# A nanobody against TatC, residue by residue

The starting design is a nanobody of 119 residues, modelled with all three CDR loops against a largely helical surface. Its target is a sequence from Alphaproteobacteria annotated as preprotein translocase subunit TatC, possibly just one domain.

Target sequence: MKAERIDEASLRQLVESFYASVRADDRLGPIFNDAVDDWPAHIDRLVDFWSSVMLSSGRYKGQPVPVHMAHRDRITPDLFDHWLNLWSQTTDAVMVPAAAAALQDKAQRIAESLQLALFFRLGAPPVAGA

Starting nanobody: QVQLQESGGGLVQSGGSLRLSCAASRNLYNLLIAGWYRQAPGNQRELVASITSGGRTEYVDSVKGRFTISRDIAENTVYLQMNSLNPEDTAVYYCKGAWWNNDGHDFYWGKGTQVTVSS

Computed backbone of the complex, before any changes:
């Protein structure tokens, strides 16, 4: 059954479903499973992050850019695209269309910001959506 | 809001050096990328050098080997060391930075500092 609105419960369901897919994914799974020691705690932090982004809860106290920089040798632009595709599939499955679109838009913006920090080069095309 | 303030510009002889500073009103820890741009009279503003949060640097060909971008996280300052200056480097130099904001990023510009290289 799809969630009718974005709230703490539906975000937890989304995050749990999404990262189950990430962990099983041939490309993303090895990276995340190597990097994450305690999946329940990691899921809690991710729910805190998405709650802060979507609901302004203020619970996320981490710094996502330094975390991603620690793994920059394994992260590529096409891997971000793959991550976003999985996010879109999961949000479409878990949320009604308006909620899924809002979550997809937000993930796109976050991904663009992270890619700016990881991959910006003078000779490359500008990141879209600036 | 982030405020950027450049300093260190001035008049210098050809072959000389200057160091530009860009003091930020916000902690550099959440900085995604900073860059130095320049604009000579009659030209468009152009990117000169950039530095990412991880320290990766990029330069336009005309300044490679002469200019070095760096940052000091403790001082919340981005630098441009300019060596072997020539008159073609004469321009107003602008600092630009992008900071993480909860769910994305915003760009900010400094007001600029004049660099004049005499022959």
């Amino acid at each position: 059954m799809k969630a009718e609105r974005i709230d703490e419960a539906s975000l937890r369901q989304l995050v749990e479903s999404f990262y189950a897919s990430v962990r099983a994914d041939d490309r993303l799974g090895p990276i995340f499973n190597d990097a994450v020691d305690d999946w329940p705690a990691h899921i809690d932090r991710l729910v805190d992050f998405w709650s802060s982004v979507m609901l302004s809860s203020g619970r996320y106290k981490g710094q996502p850019v330094p975390v991603h920089m620690a793994h920059r040798d394994r992260i590529t632009p096409d891997l971000f695209d793959h991550w976003l595709n999985l996010w879109s599939q999961t949000t479409d499955a878990v949320m009604v269309p308006a909620a899924a679109a809002a979550l997809q838009d937000k993930a796109q913006r976050i991904a663009e910001s992270l890619q700016l920090a990881l991959f910006f080069r003078l000779g490359a095309p500008p990141v879209a959506g600036a | 809001q982030v405020q950027l303030q450049e300093s260190g510009g001035g008049l210098v002889q050809s072959g000389g050096s200057l160091r530009l500073s860009c003091a930020a009103s916000r902690n550099l820890y959440n900085l995604l990328i900073a860059g130095w741009y320049r604009q000579a009279p009659g030209n468009q503003r152009e990117l000169v050098a950039s530095i990412t949060s991880g320290g990766r640097t990029e330069y336009v060909d005309s300044v490679k080997g002469r200019f070095t971008i760096s940052r000091d996280i403790a001082e919340n300052t981005v630098y441009l060391q300019m060596n072997s200056l020539n008159p073609e480097d004469t321009a107003v130099y602008y600092c630009k930075g992008a900071w993480w904001n909860n769910d994305g990023h915003d760009f900010y510009w400094g007001k600029g500092t004049q660099v004049t290289v005499s022959s």

Numbering runs sequentially along each chain and follows no antibody scheme. CDR3 lies along the target helix bearing Lys106, Ile110, Ser113 and Leu116. CDR1 reaches the target's Gln63 and Val65, while CDR2 meets its Ala117, Phe120 and Arg121. All structures and effects on binding described here come from computer prediction, not from experiment.

## CDR1 and the helical face

The binder's Leu32 rests against the target's Val65 and Ser113. What happens if L32F puts an aromatic ring there? The design ranks far worse than the start. It has no reliable pose, so we can only infer that the ring is too bulky or rigid for this spot.

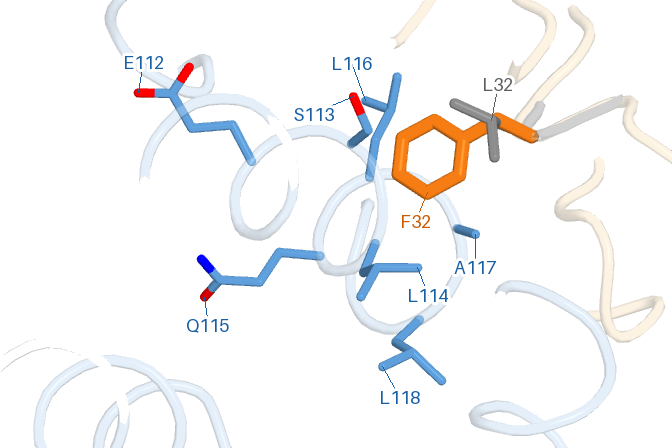
L32F laid onto the earlier pose near the target's Ser113, Leu116 and Ala117, with the old side chain gray, the new one orange and target residues blue. In every panel, a dashed line is a polar contact in that particular model; a bond that most other predictions lack is treated as absent in the text.

What about L32I, which offers Val65 and Ser113 a side chain of the same size? Predicted affinity falls, and again the placement is uncertain. Isoleucine branches closer to the backbone than leucine, so both results suggest that shape matters here as well as hydrophobicity.

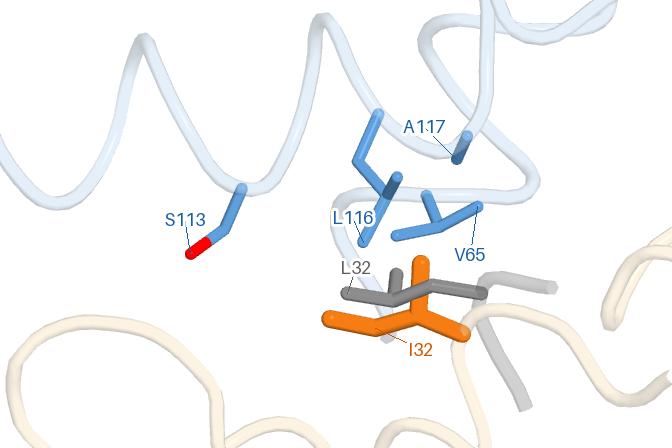
L32I with the target's Val65, Ser113, Leu116 and Ala117.

## The CDR3 turn and neighbouring loops

The binder's Gly54 grazes the target's Met69, and its Asp103 forms a salt bridge with the target's Lys106. How do G54R and D103Y fare together? The pair is predicted to be very damaging and yields no dependable pose. Crowding by the arginine or loss of the salt bridge could be responsible, but this design cannot separate them.

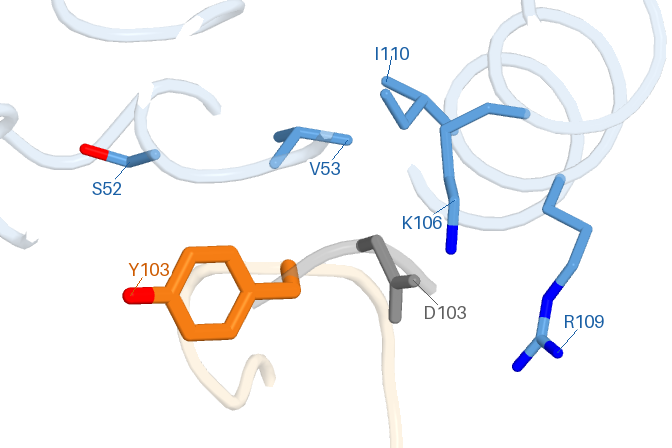
D103Y with the target's Val53, Lys106, Arg109 and Ile110.

The binder's Gly104 makes a backbone hydrogen bond to the target's Ser113. What does G104P do? It ranks worse, and the complex is poorly defined. Proline restricts the backbone and lacks an amide hydrogen, either of which could upset a turn built around glycine.

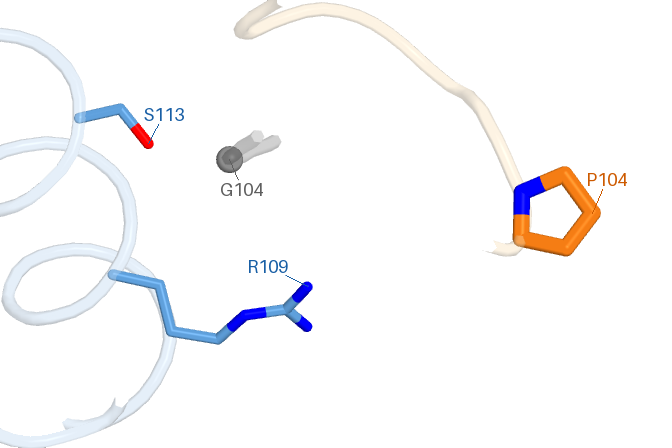
G104P laid onto the earlier pose beside the target's Arg109 and Ser113.

And G104L, which keeps the amide hydrogen at this contact with Ser113? Predicted affinity falls sharply, with no trustworthy pose to inspect. Taken with the proline result, this suggests that the turn needs glycine's flexibility or small size.

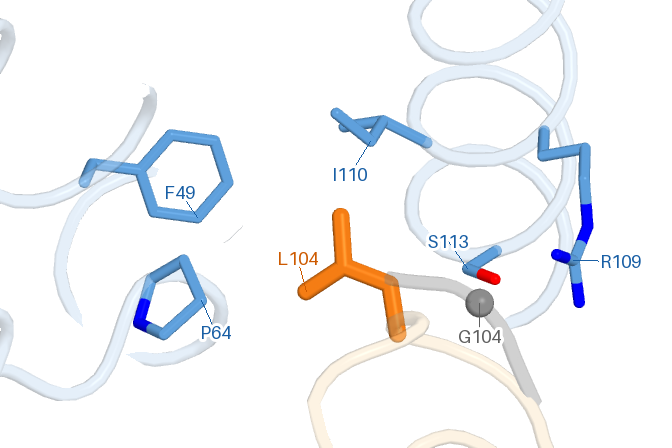
G104L with the target's Phe49, Pro64, Arg109, Ile110 and Ser113.

Nearby, the binder's Asn102 only brushes the target's Ser52 and Val53. What follows from removing its side chain with N102G? The design ranks better and becomes the running best. Gly102 makes just faint contact with the target's Phe49 and Val53, while the binder's Phe107 picks up the target's Ala130. The contacts explain little, but glycine may let the turn settle with less strain.

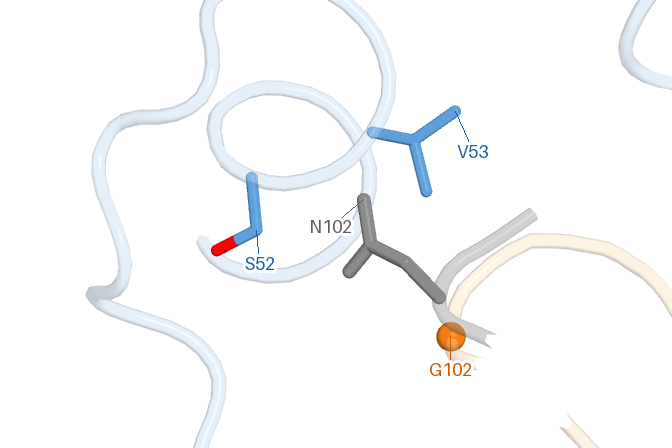
N102G beside the target's Ser52 and Val53.

Now consider Y29P with G102L. The binder's Tyr29 lies against the target's Gln63, and Gly102 skims Phe49 and Val53, so how does this pair compare? It ranks far below the running best, without a credible pose. Proline may distort CDR1, or leucine may crowd the CDR3 turn; neither can be singled out.

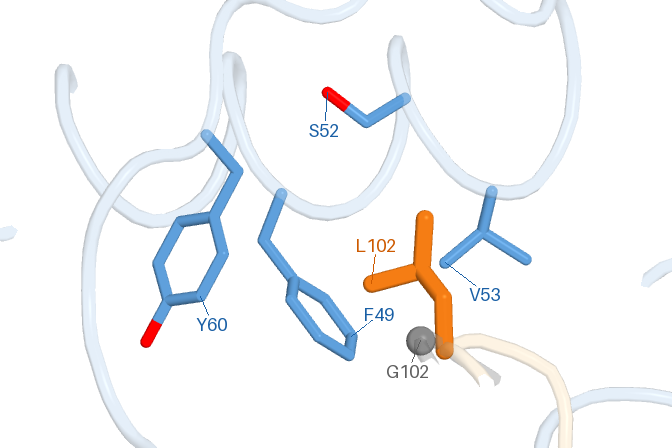
G102L with the target's Phe49, Ser52, Val53 and Tyr60.

## Polar contacts in CDR2 and CDR3

In CDR2, the binder's Thr52 leans on the target's Ala117. What changes with T52N? The mutation is predicted to be advantageous and joins N102G in the running best. Asn52 still touches Ala117, now hydrogen bonds to its backbone, and also meets Phe120. Elsewhere, the binder's Asn30 gains a hydrogen bond to the target's Gln63, and the Ala130 contact disappears. Asparagine probably helps because its amide reaches a backbone partner that the shorter threonine misses.

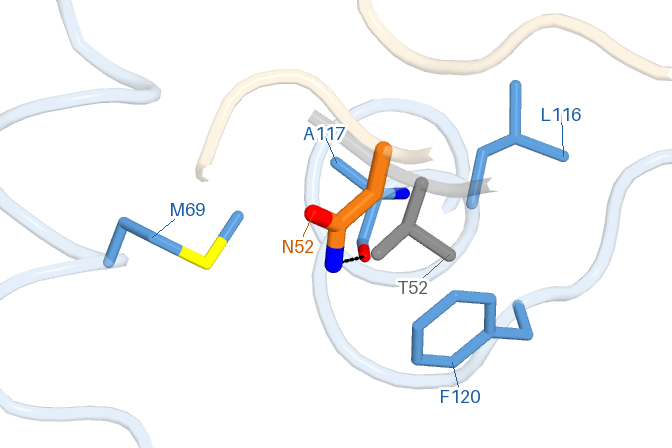
T52N with the target's Met69, Leu116, Ala117 and Phe120.

The binder's Asp103 now touches the target's Val53 and forms salt bridges with both Lys106 and Arg109. What does D103Y do by itself? Predicted affinity is about unchanged, and the running best keeps aspartate. Tyr103 retains only the Val53 contact, and Asn30 loses its hydrogen bond. The salt bridges seem dispensable, perhaps because water competes for these charges. This points toward G54R as the trouble in the earlier pair, although that pair was made on a different background.

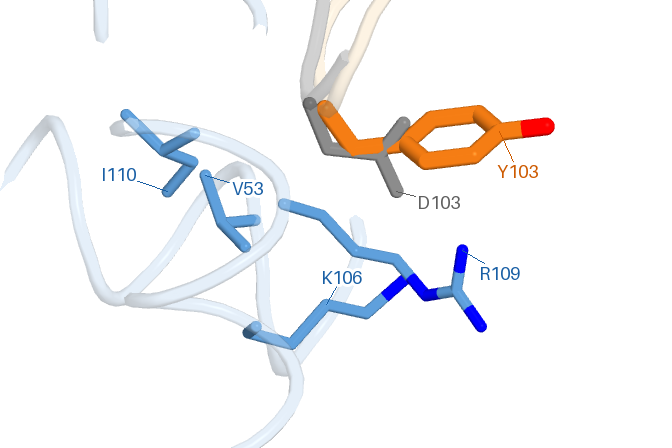
D103Y with the target's Val53, Lys106, Arg109 and Ile110.

## The side chains around Ser113

The binder's Trp100 nestles among the target's Phe49, Pro64, Ile110 and Ser113, while Gly104 now lies only loosely against Arg109 and Ser113. What comes of W100Y with G104H? The combination is predicted to be strongly damaging. Tyr100 keeps three of those partners but trades Phe49 for Val65, and His104 rests on Arg109. The binder's Leu32 and Asp103 gain contacts with Leu116 and Ile110 respectively, while the Asn30 bond is lost. New contacts evidently need not mean a better fit. The smaller ring, the loss of glycine, or both could be at fault.

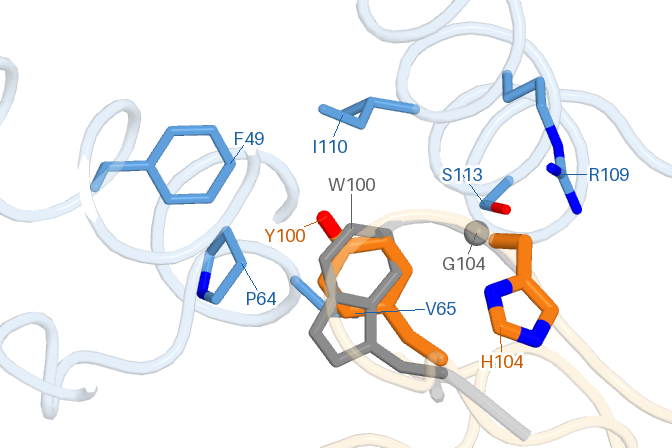
W100Y and G104H with the target's Phe49, Pro64, Val65, Arg109, Ile110 and Ser113.

The binder's His105 hydrogen bonds to the target's Ser113 through both backbone and side chain, and presses against Ser113 and Leu116. What is the effect of H105A? Predicted affinity drops steeply. Ala105 keeps the backbone bond and still touches Ser113, but the side-chain bond and the Leu116 contact vanish, as does the Asn30 bond. Histidine's value likely lies in supplying a polar partner and a packing surface in one ring.

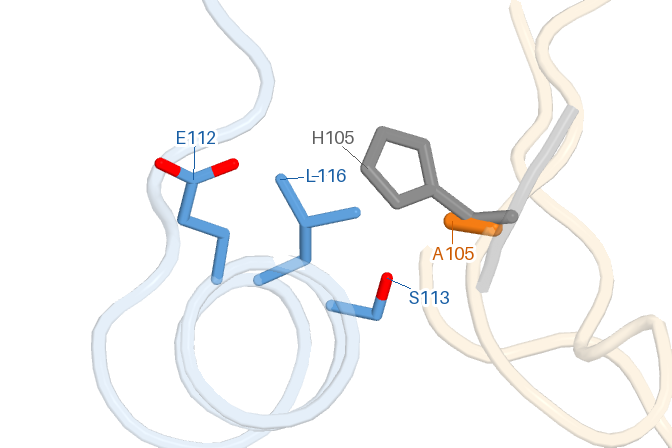
H105A with the target's Glu112, Ser113 and Leu116.

How does L32I combine with W100Y? At this stage the binder's Leu32 touches the target's Val65, Ser113 and Ala117, and Trp100 sits in its pocket by Phe49. The design ranks far worse. Ile32 lies against Leu116 and Ala117, while Tyr100 barely reaches Phe49. The Asn30 bond and the contact between Asp103 and Val53 also go. L32I was already unfavorable alone, so the tyrosine's share remains uncertain.

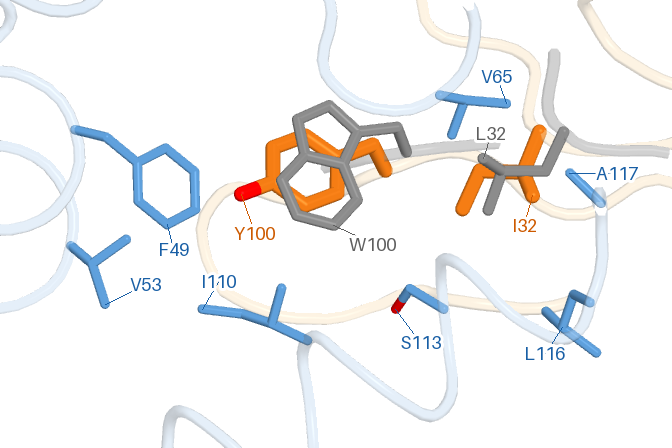
L32I and W100Y with the target's Phe49, Val65, Ile110, Ser113, Leu116 and Ala117.

What if W100L alone replaces the ring that spans Phe49, Pro64, Ile110 and Ser113? This mutation is predicted to be highly damaging. Leu100 merely grazes Ser113, and Asn30 and Asp103 lose the same contacts as in the previous design. Hydrophobicity alone is apparently insufficient: the pocket seems to need tryptophan's broad, flat surface, a reading consistent with both tyrosine designs.

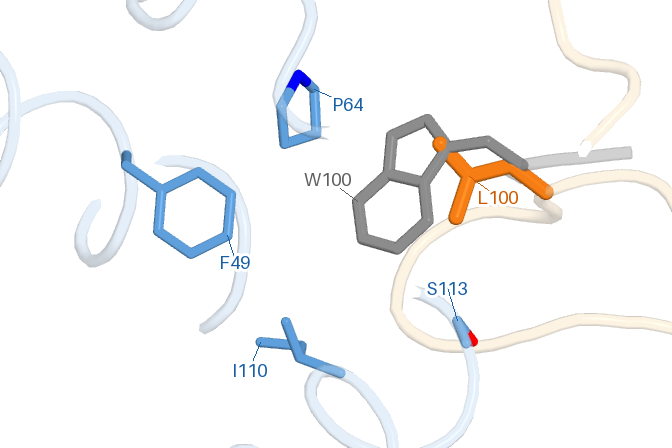
W100L with the target's Phe49, Pro64, Ile110 and Ser113.

## The patch around Phe120

The binder's Arg56 lies against the target's Phe120 and Arg72, bringing two positive charges close together. Its Phe107 touches the target's Leu116 and Leu122. Where do R56W and F107V take us? Predicted affinity rises, and both mutations enter the running best. Trp56 keeps the contacts with Arg72 and Phe120, while Val107 has no steady partner on the target. A plausible reason is that tryptophan removes the repulsion and offers an aromatic face to both neighbours, but neither mutation is tested alone.

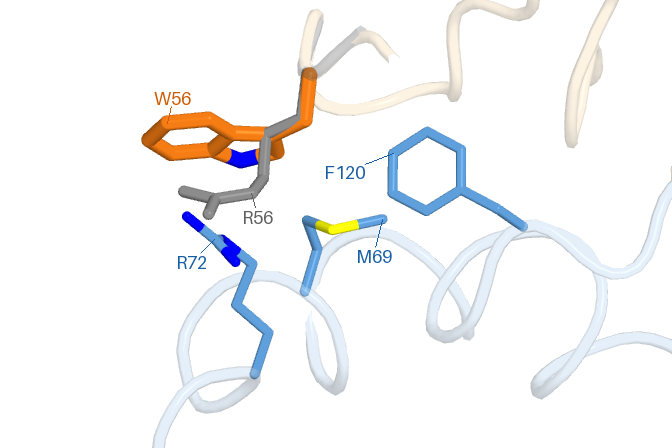
R56W with the target's Met69, Arg72 and Phe120.

The binder's Glu58, paired with the target's Arg121 at the start, now rests on Phe120. What happens when E58D shortens it by one carbon? The design ranks far worse. Asp58 makes no lasting target contact. Elsewhere, Leu32 gains Leu116, and Trp100 exchanges Phe49 for Val65. Since the charge is the same, glutamate's reach probably matters, and losing it may shift the whole nanobody.

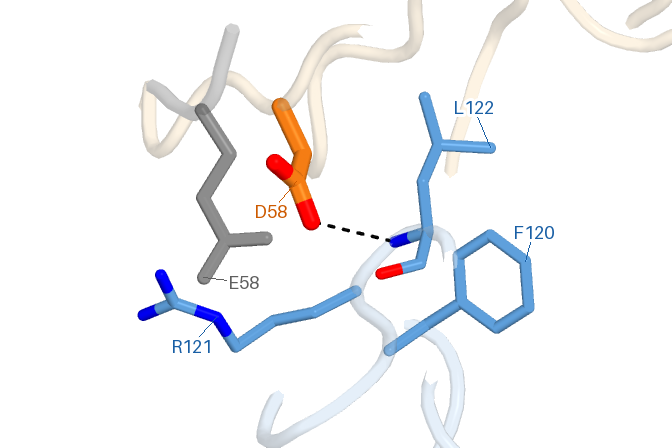
E58D with the target's Phe120, Arg121 and Leu122.

The binder's Ser50 scarcely touches the target's Phe120. How does the longer side chain of S50Q fare? Predicted affinity falls by a wide margin. Gln50 does meet Phe120, but the binder's Tyr37 loses its contact with the target's Leu122, Lys96 loses its hydrogen bond to that residue's backbone, and Asn52 loses its packing against Ala117. Glutamine likely acts as a wedge, gaining one contact while pushing others apart.

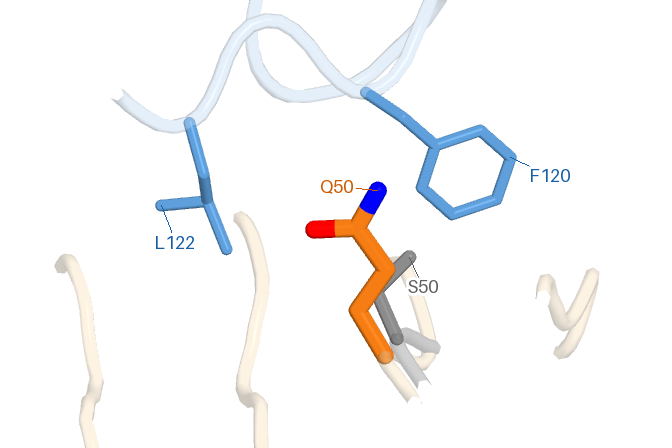
S50Q with the target's Phe120 and Leu122.

## The resulting interface

The best design overall carries T52N, R56W, N102G and F107V. It ranks far better than the start, and its interface is predicted with confidence.

Final nanobody: QVQLQESGGGLVQSGGSLRLSCAASRNLYNLLIAGWYRQAPGNQRELVASINSGGWTEYVDSVKGRFTISRDIAENTVYLQMNSLNPEDTAVYYCKGAWWNGDGHDVYWGKGTQVTVSS

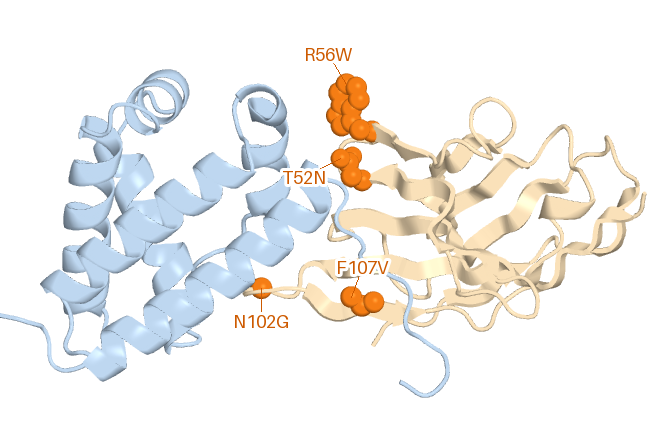
The whole final complex, with the target pale blue, the binder pale orange and side chains that differ from the start as orange spheres.

What does this target want from a binder? Around its Ser113, the predictions favor three binder side chains: Trp100 filling the pocket of Phe49, Pro64 and Ile110; His105 bonding to Ser113 while covering Leu116; and Leu32 fitting against Val65 and Ala117. They favor glycine at binder positions 102 and 104, whereas position 103 accepts either aspartate or tyrosine.

Around the target's Phe120, they favor Asn52 for its bond to the Ala117 backbone, a long Glu58 and a small Ser50. Trp56 beside the target's Arg72 also looks suitable, though it is supported only together with Val107. The binder's Ile33, Tyr37 and Lys96 hold the target's Leu122, and Tyr29 and Asn30 bond to its Gln63, but none of these five is tested alone.

The predictions argue against shrinking the binder's side chains at 58, 100 or 105, reshaping Leu32, or adding bulk at 50 or 104. A positive charge beside the target's Arg72 is probably also best avoided.